# Designing a minibinder against a protein-tyrosine-phosphatase

The target is a protein-tyrosine-phosphatase from an Actinomycetes bacterium.

Target sequence: MAPDSPRIMSVCSGNICRSPSMEVVIRYYFPGVEHGSSGTGNWHVGQGASREAVATWEDRGYQHDHRAQQFHPRFFEEFDLILVADSGHMKAVRAMAPNDDALAKIHYLREFDLEADGEVDLADPYYGTRKDYEEVFDIIERSVSELHRRLQENL

Starting binder sequence: MSLRERFKRTLERMVERQGRAGIYQFALKASKRTDLSPEERAELRQIIREAREEYERREREAAQ

Co-folded model of the target and the binder:
């Protein structure tokens, strides 16, 4: 059957650590439609994901070629959901939304994390160790799995 | 107006304003409700499915 999955844009700052990892997991759970990731900044545009992020998802059996890009307001029309990694990203992306309908598309990733206990921020592992990337990836998998479950129950 | 009619009207407005995304936003909002009976939940799923199928039908016709 043709999948009726949302097209999802994941967002962090540089688009080399958190949001590429979010996209990787989203592509696994929501096959058959366009997904993407992007950064609120532009300093890594054209670069691949960080080595530790790639190693983390490849060790878990995922595969994805990534190139960093900057978030663009056209993404509000091109995607059904916009998932942000933290409150700084939420603020930046909301500032670019052209209307209330675009605002409604924006969600924290951790809105779907049943273990968040009120925390909305996904920690930035950029300066961390491989263990920090593993912890961030665990949160991403848990959150995307729950998003998928909620949509499957109602779609 | 019945609960079913209210859900359907709300979903139709969201799809009119947001297109395809309105379906997913409605489905996510519905997933947070804890006050629905199993029968009401089943009606909700049916309403969402019908809206998706209608949206897809119109998209196919527009592409011709």
């Amino acid at each position: 059957m043709a999948p009726d999955s949302p097209r999802i844009m994941s967002v962090c700052s540089g688009n080399i650590c958190r949001s590429p990892s979010m996209e990787v997991v989203i592509r696994y759970y929501f096959p058959g439609v366009e997904h993407g990731s992007s950064g609120t900044g532009n300093w890594h545009v054209g670069q691949g994901a960080s080595r530790e992020a790639v190693a983390t998802w490849e060790d878990r059996g995922y595969q994805h070629d990534h190139r960093a890009q900057q978030f663009h307001p056209r993404f509000f029309e091109e995607f059904d959901l916009i998932l942000v990694a933290d409150s700084g990203h939420m603020k930046a992306v909301r500032a670019m939304a052209p209307n209330d309908d675009a605002l409604a598309k924006i969600h924290y990733l951790r809105e779907f994390d049943l273990e968040a206990d009120g925390e909305v921020d996904l920690a930035d592992p950029y300066y961390g160790t491989r263990k920090d990337y593993e912890e961030v990836f665990d949160i991403i998998e848990r959150s995307v799995s729950e998003l998928h479950r909620r949509l499957q129950e109602n779609l | 107006m019945s609960l079913r009619e209210r859900f359907k009207r709300t979903l139709e407005r969201m799809v009119e304003r947001q297109g395809r995304a309105g379906i997913y936003q409605f489905a996510l909002k519905a997933s947070k409700r804890t006050d629905l009976s199993p029968e009401e939940r089943a009606e909700l799923r049916q309403i969402i499915r019908e809206a998706r199928e209608e949206y897809e039908r119109r998209e196919r016709e527009a592409a011709q």

Every structure and every effect on binding here is a computational prediction, not a measurement.

## 1. Y24A and R45F

With Y24A and R45F, the modelled complex seems far more loosely bound. In the starting binder, Tyr24 on helix 2 lies against the target's Asp4, Ser5, Pro6, Asp80 and Leu155, while Arg45 on helix 3 meets target Glu153 and Asn154. The variant cannot be placed reliably. Removing the broad aromatic ring is a plausible cause, though either change could be responsible, and the starting design remains the running best.

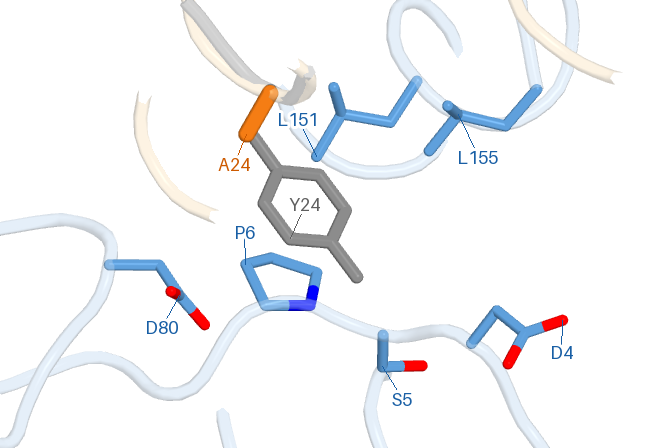
Y24A laid onto the earlier pose, with the old side chain gray, the new one orange, and target residues including Pro6, Asp80 and Leu155 blue. Only one of the repeated predictions is pictured each time, with dashes for its possible hydrogen bonds; a bond that most other predictions lack is treated as absent in the text.

## 2. R20A and Y24H

When R20A and Y24H are introduced, the predicted complex is much weaker, so neither is kept. Binder Arg20, on helix 2, forms a salt bridge with target Asp80 and a hydrogen bond to the backbone of target Ser5. Alanine's side chain can do neither, and histidine at 24 is smaller and more polar than tyrosine. No dependable pose emerges to show which loss matters.

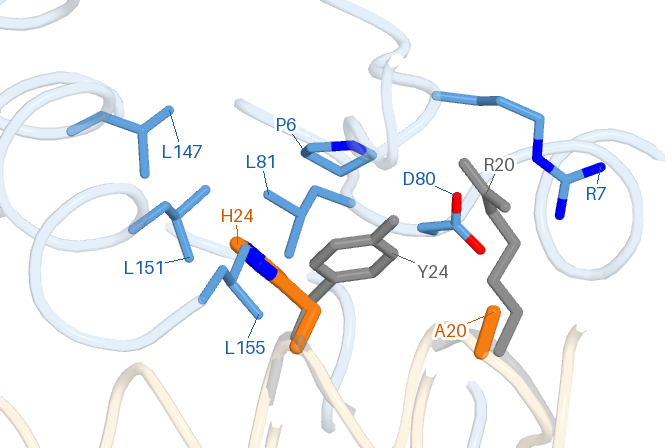
Y24H and R20A laid onto the earlier pose, near target Pro6, Arg7, Asp80 and Leu155.

## 3. Y24I and L44V

The Y24I and L44V variant brings no predicted gain or loss, and the running best stays. Binder Ile24 gives up tyrosine's hydrogen bond to target Ser5 and rests on the target's nonpolar Pro6 and Leu81. Binder Arg20 loses its salt bridge, and position 44 on helix 3 loses a marginal contact with target Asn154. The ring at 24 appears dispensable when a suitable hydrophobic side chain replaces it.

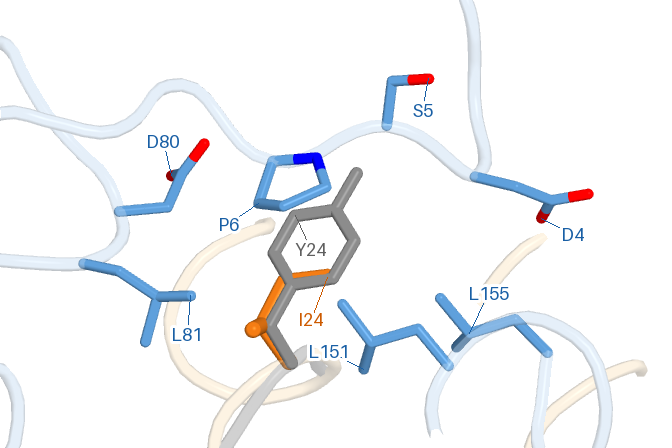
Y24I beside target Ser5, Pro6, Asp80 and Leu81.

## 4. Q25N and R52K

When Q25N and R52K are introduced into the running best, predicted binding holds steady, and the pair is not adopted. On helix 2, the shorter Asn25 keeps a hydrogen bond to target His107 and switches its backbone partner from target Asp80 to Ala104. On helix 3, Lys52 preserves arginine's salt bridge to target Asp4. Both changes conserve the side chain's chemistry, which may explain the tie.

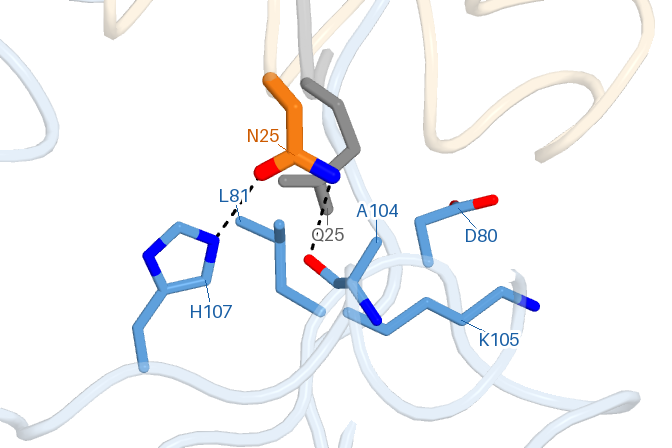
Q25N among target Asp80, Ala104 and His107.

## 5. Q18N, R20G and Q25S

If Q18N, R20G and Q25S go ahead, the running best is expected to be by far the better binder, so it stays. Binder Gln18 on helix 1 touches target Asp101, while binder Arg20 and Gln25 both hold target Asp80. All three side chains shrink, and the variant's position becomes uncertain. Lost reach is a likely reason, and glycine may also destabilize helix 2.

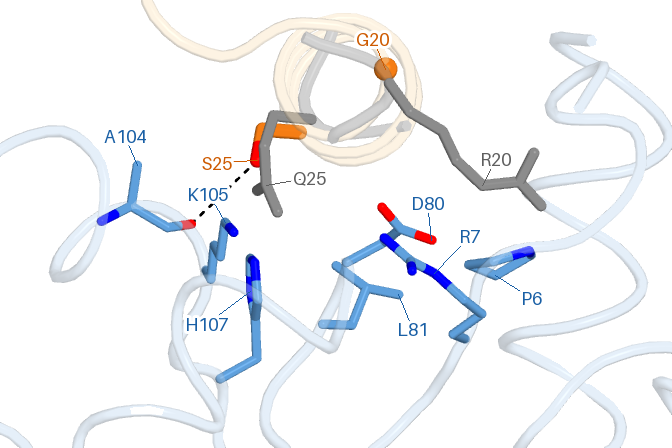
R20G and Q25S with target Arg7, Asp80 and His107.

## 6. Q18M, Y24I and K32F

With Q18M, Y24I and K32F, predicted binding far outperforms the running best, and all three changes carry forward. Binder Met18 keeps the contact with target Asp101 and extends to Lys105, while binder Ile24 sits on target Pro6 and Asp80. On helix 2, Phe32 trades lysine's salt bridge with target Glu111 for packing against target Phe112 and Arg150, both good partners for an aromatic ring. Since Y24I is part of a tie in design 3, nonpolar packing at 18 or 32 may drive the gain, but no change is isolated.

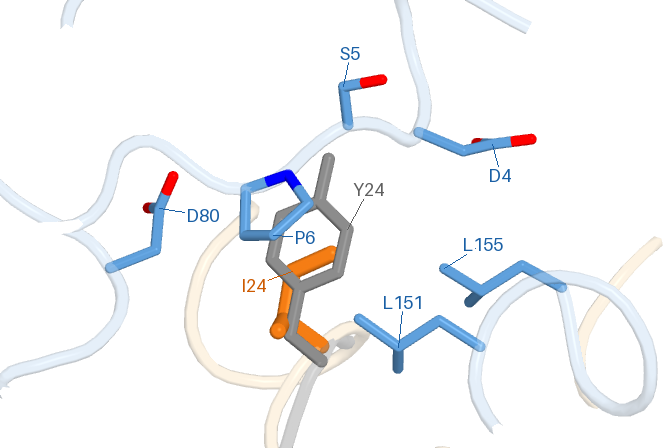
Y24I next to target Pro6, Asp80 and Leu155.

## 7. A21T, A30L and R45E

With A21T, A30L and R45E, the computed complex seems more loosely bound, and the changes are set aside. Helix 2 gains contacts: Thr21 hydrogen-bonds to target Asp80, which alanine only touches, and Leu30 reaches target Asn154. However, binder Glu45 loses arginine's hydrogen bond to the backbone of target Glu153 and brings a like charge near that residue. Binder Met18 and Arg20 also lose interactions, and these costs may outweigh the additions.

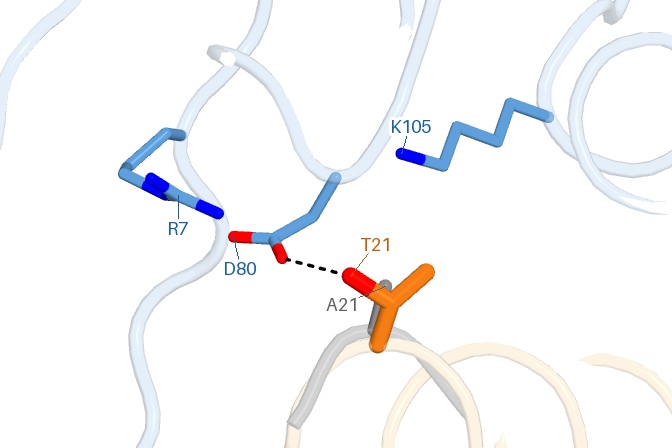
A21T with target Arg7, Asp80 and Lys105.

## 8. P38D, E40D and R52K

When P38D, E40D and R52K are introduced, the complex is predicted to be about as tight, leaving the running best unchanged. Positions 38 and 40 on helix 3 have no lasting contact with the target before or after. Binder Lys52 takes over arginine's salt bridge to target Asp4 and its hydrogen bond to the backbone of target Leu155, suggesting that either positive side chain serves.

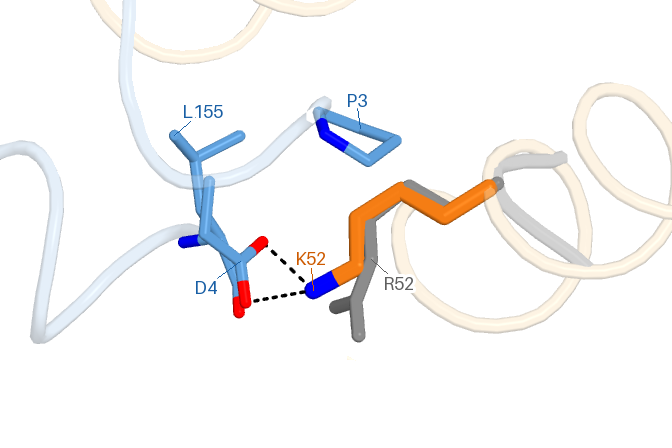
R52K beside target Pro3, Asp4 and Leu155.

## 9. L44V and R52K

The L44V and R52K variant is a keeper, predicted to bind the target better. Binder Lys52 retains the links to target Asp4 and Leu155 and adds packing against Pro3, which binder Ile23 now touches too. Neither leucine nor valine at 44 makes steady contact. Each change has already appeared in a tied design, and the contacts do not clearly explain why this pairing helps.

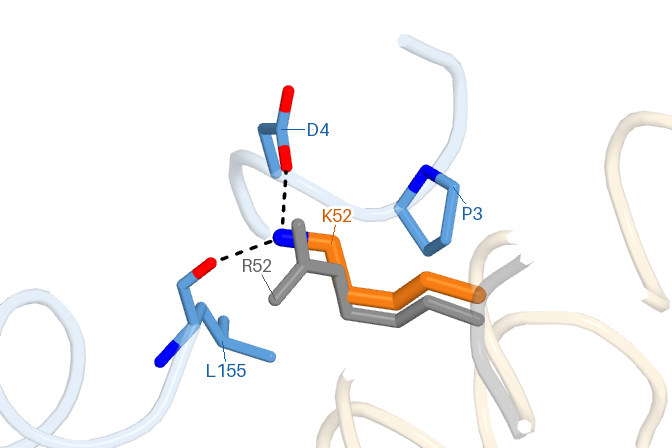
R52K with target Pro3, Asp4 and Leu155 around it.

## 10. A21L and E56I

When A21L and E56I are introduced into the running best, predicted binding declines sharply, and both are discarded. Binder Ala21 sits against target Asp80, where leucine may be too bulky. Glu56 on helix 3 touches target Met1 and hydrogen-bonds to the backbone of Ala2, a bond that isoleucine's side chain cannot make. Without a trustworthy pose for the variant, both explanations are tentative.

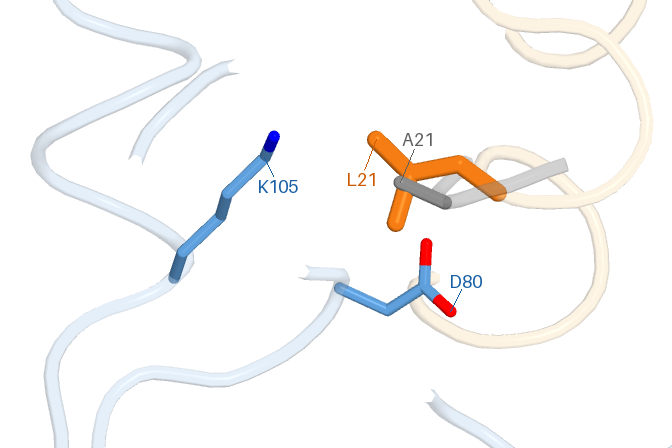
A21L near target Asp80 and Lys105.

## 11. Q25N and E56S

If Q25N and E56S go ahead, the running best is predicted to be outperformed, so this design takes its place. Binder Asn25 keeps the hydrogen bond to the backbone of target Asp80 but loses the one to His107. Binder Ser56 still bonds to target Ala2, without packing against Met1. The gain may be indirect, as binder Ile24, Lys52 and Glu59 add contacts with target Leu81, Asp4 and Met1, respectively.

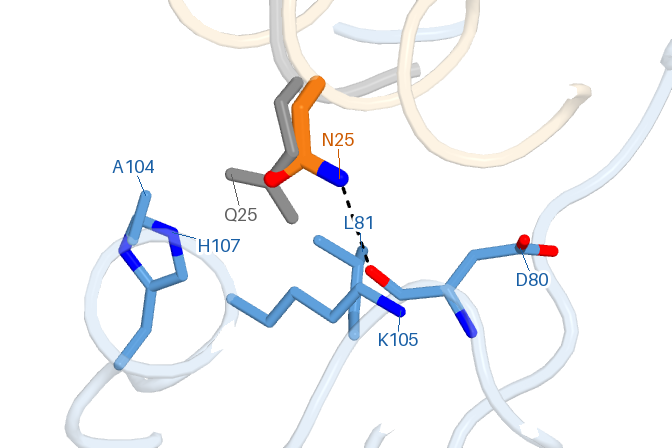
Q25N beside target Asp80, Leu81 and His107.

## 12. R17K, M18E and R20K

With R17K, M18E and R20K, modelled binding falls far short of the running best, which stays. On helix 1, Lys17 loses arginine's salt bridge to target Asp101, and Glu18 leaves target Asp101 and Lys105 for Ala104, perhaps repelled by the aspartate. Binder Lys20 still pairs with target Asp80 but lacks arginine's packing and its hydrogen bond to target Ser5. Conserving a charge does not guarantee the same contacts.

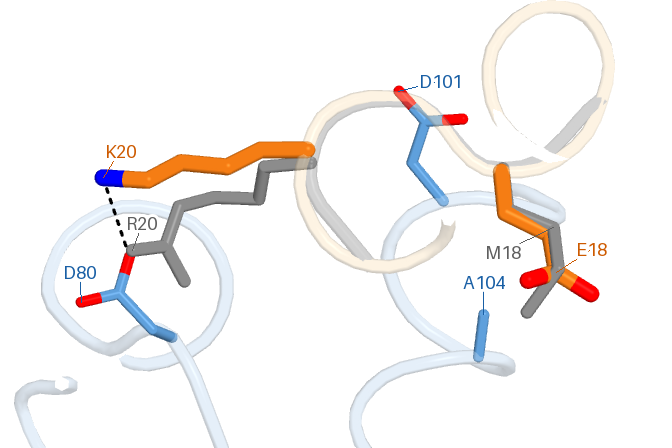
R20K and M18E with target Asp80, Asp101 and Ala104, the old binder laid onto the new pose.

## 13. A27I, S31D and K52R

With A27I, S31D and K52R, the predicted complex seems much more loosely bound, and none is retained. On helix 2, Ala27 and Ser31 make backbone hydrogen bonds with target Asn154 and Arg150, and both bonds vanish with the larger replacements. Binder Asp31 gains a salt bridge to target Arg150 but sits near the like-charged Glu146. Binder Arg52 still pairs with target Asp4, as in earlier running bests, so the helix 2 changes are the likelier cause.

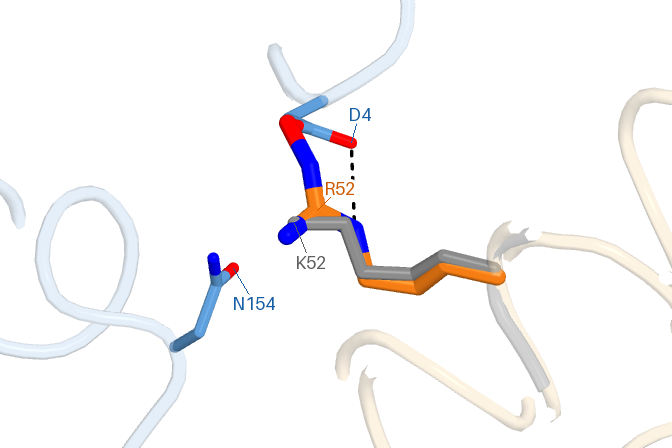
K52R with target Asp4 and Asn154, the old binder laid onto the new pose.

## 14. R20Y, I24W and K29W

When R20Y, I24W and K29W are introduced, the computed complex is far weaker, and the running best stands. Binder Tyr20 reaches target Ala2 and Pro3 but cannot form the salt bridge with Asp80. Binder Trp24 spreads over a wide patch yet loses isoleucine's contacts with target Pro3 and Leu81, while position 29 stays off the interface. Aromatic bulk seems a poor substitute for the lost charge and fit.

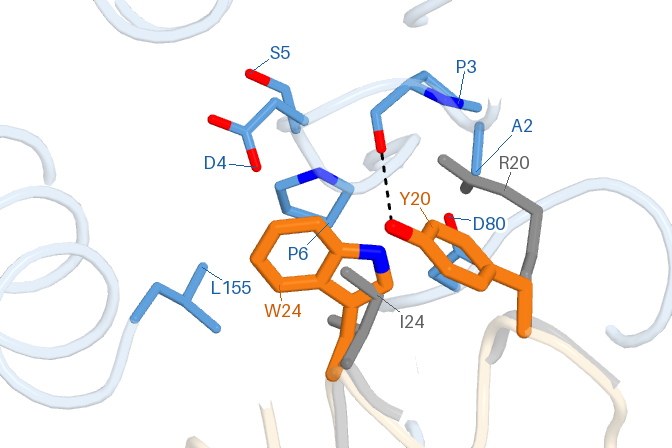
I24W and R20Y among target Ala2, Pro3, Pro6, Asp80 and Leu155.

## 15. E12D, I24V and F32V

The E12D, I24V and F32V variant is one to drop, with far worse predicted binding. Binder Val24 no longer reaches target Leu155, and binder Val32 keeps target Arg150 but loses Phe112. Position 12 on helix 1 makes no stable contact either way. The likely cost is thinner hydrophobic packing at one or both valines.

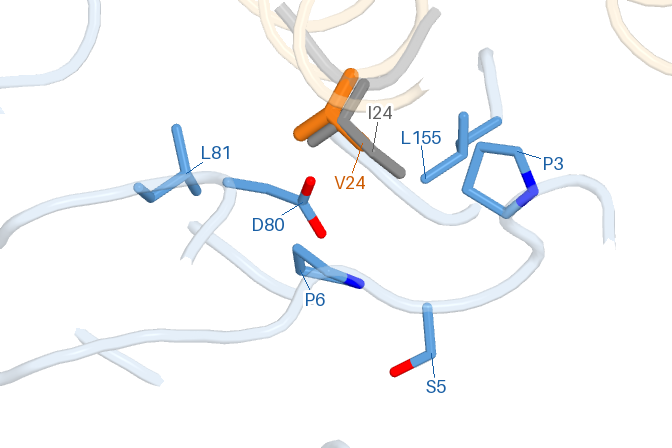
I24V with target Pro3, Pro6, Leu81 and Leu155.

## 16. R20Q and F32I

When R20Q and F32I are introduced into the running best, predicted binding declines steeply, and neither is kept. Binder Gln20 offers target Asp80 a hydrogen bond in place of the salt bridge. Binder Ile32 loses target Phe112 and only grazes Glu111 and Arg150. The backbone hydrogen bonds of binder Ala27 and Ser31 also disappear, suggesting that helix 2 sits less snugly.

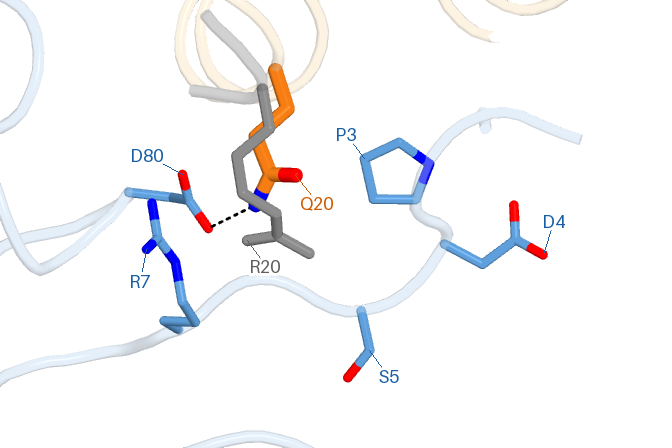
R20Q near target Pro3, Ser5, Arg7 and Asp80.

## The overall best design

Design 11 is the overall best, with a confidently modelled interface and far better predicted binding than the start. It carries Q18M, Y24I, Q25N, K32F, L44V, R52K and E56S.

Final binder sequence: MSLRERFKRTLERMVERMGRAGIINFALKASFRTDLSPEERAEVRQIIREAKEEYSRREREAAQ

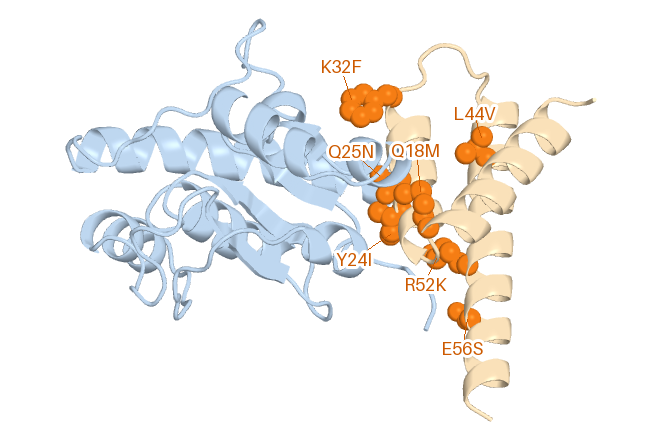
The whole final complex, with the target pale blue, the binder pale orange, and side chains that differ from the start as orange spheres.

## What this target wants from a binder

Every design combines changes, so preferences at single positions are inferences. The predictions favor a hydrophobic face on binder helix 2: Ile24 against target Pro6, Leu81 and Leu155, the unvaried Leu28 against target Leu81, Phe112 and Leu151, and aromatic Phe32 against target Phe112 and Arg150. Small residues at binder positions 21, 27 and 31 appear to let that helix lie close.

Around this face, they favor binder Arg20 and an amide at 25 for target Asp80, and binder Arg17 and Met18 for target Asp101. On helix 3, they favor a positive side chain at 52 for target Asp4 and a polar one at 56 for the backbone of target Ala2.

The predictions argue against replacing binder Arg20, enlarging the small helix 2 residues, or exchanging Phe32 for valine or isoleucine. They also disfavor designs with alanine, histidine, valine or tryptophan at 24, and those with acidic side chains at 18, 31 or 45, near the target's own acidic residues.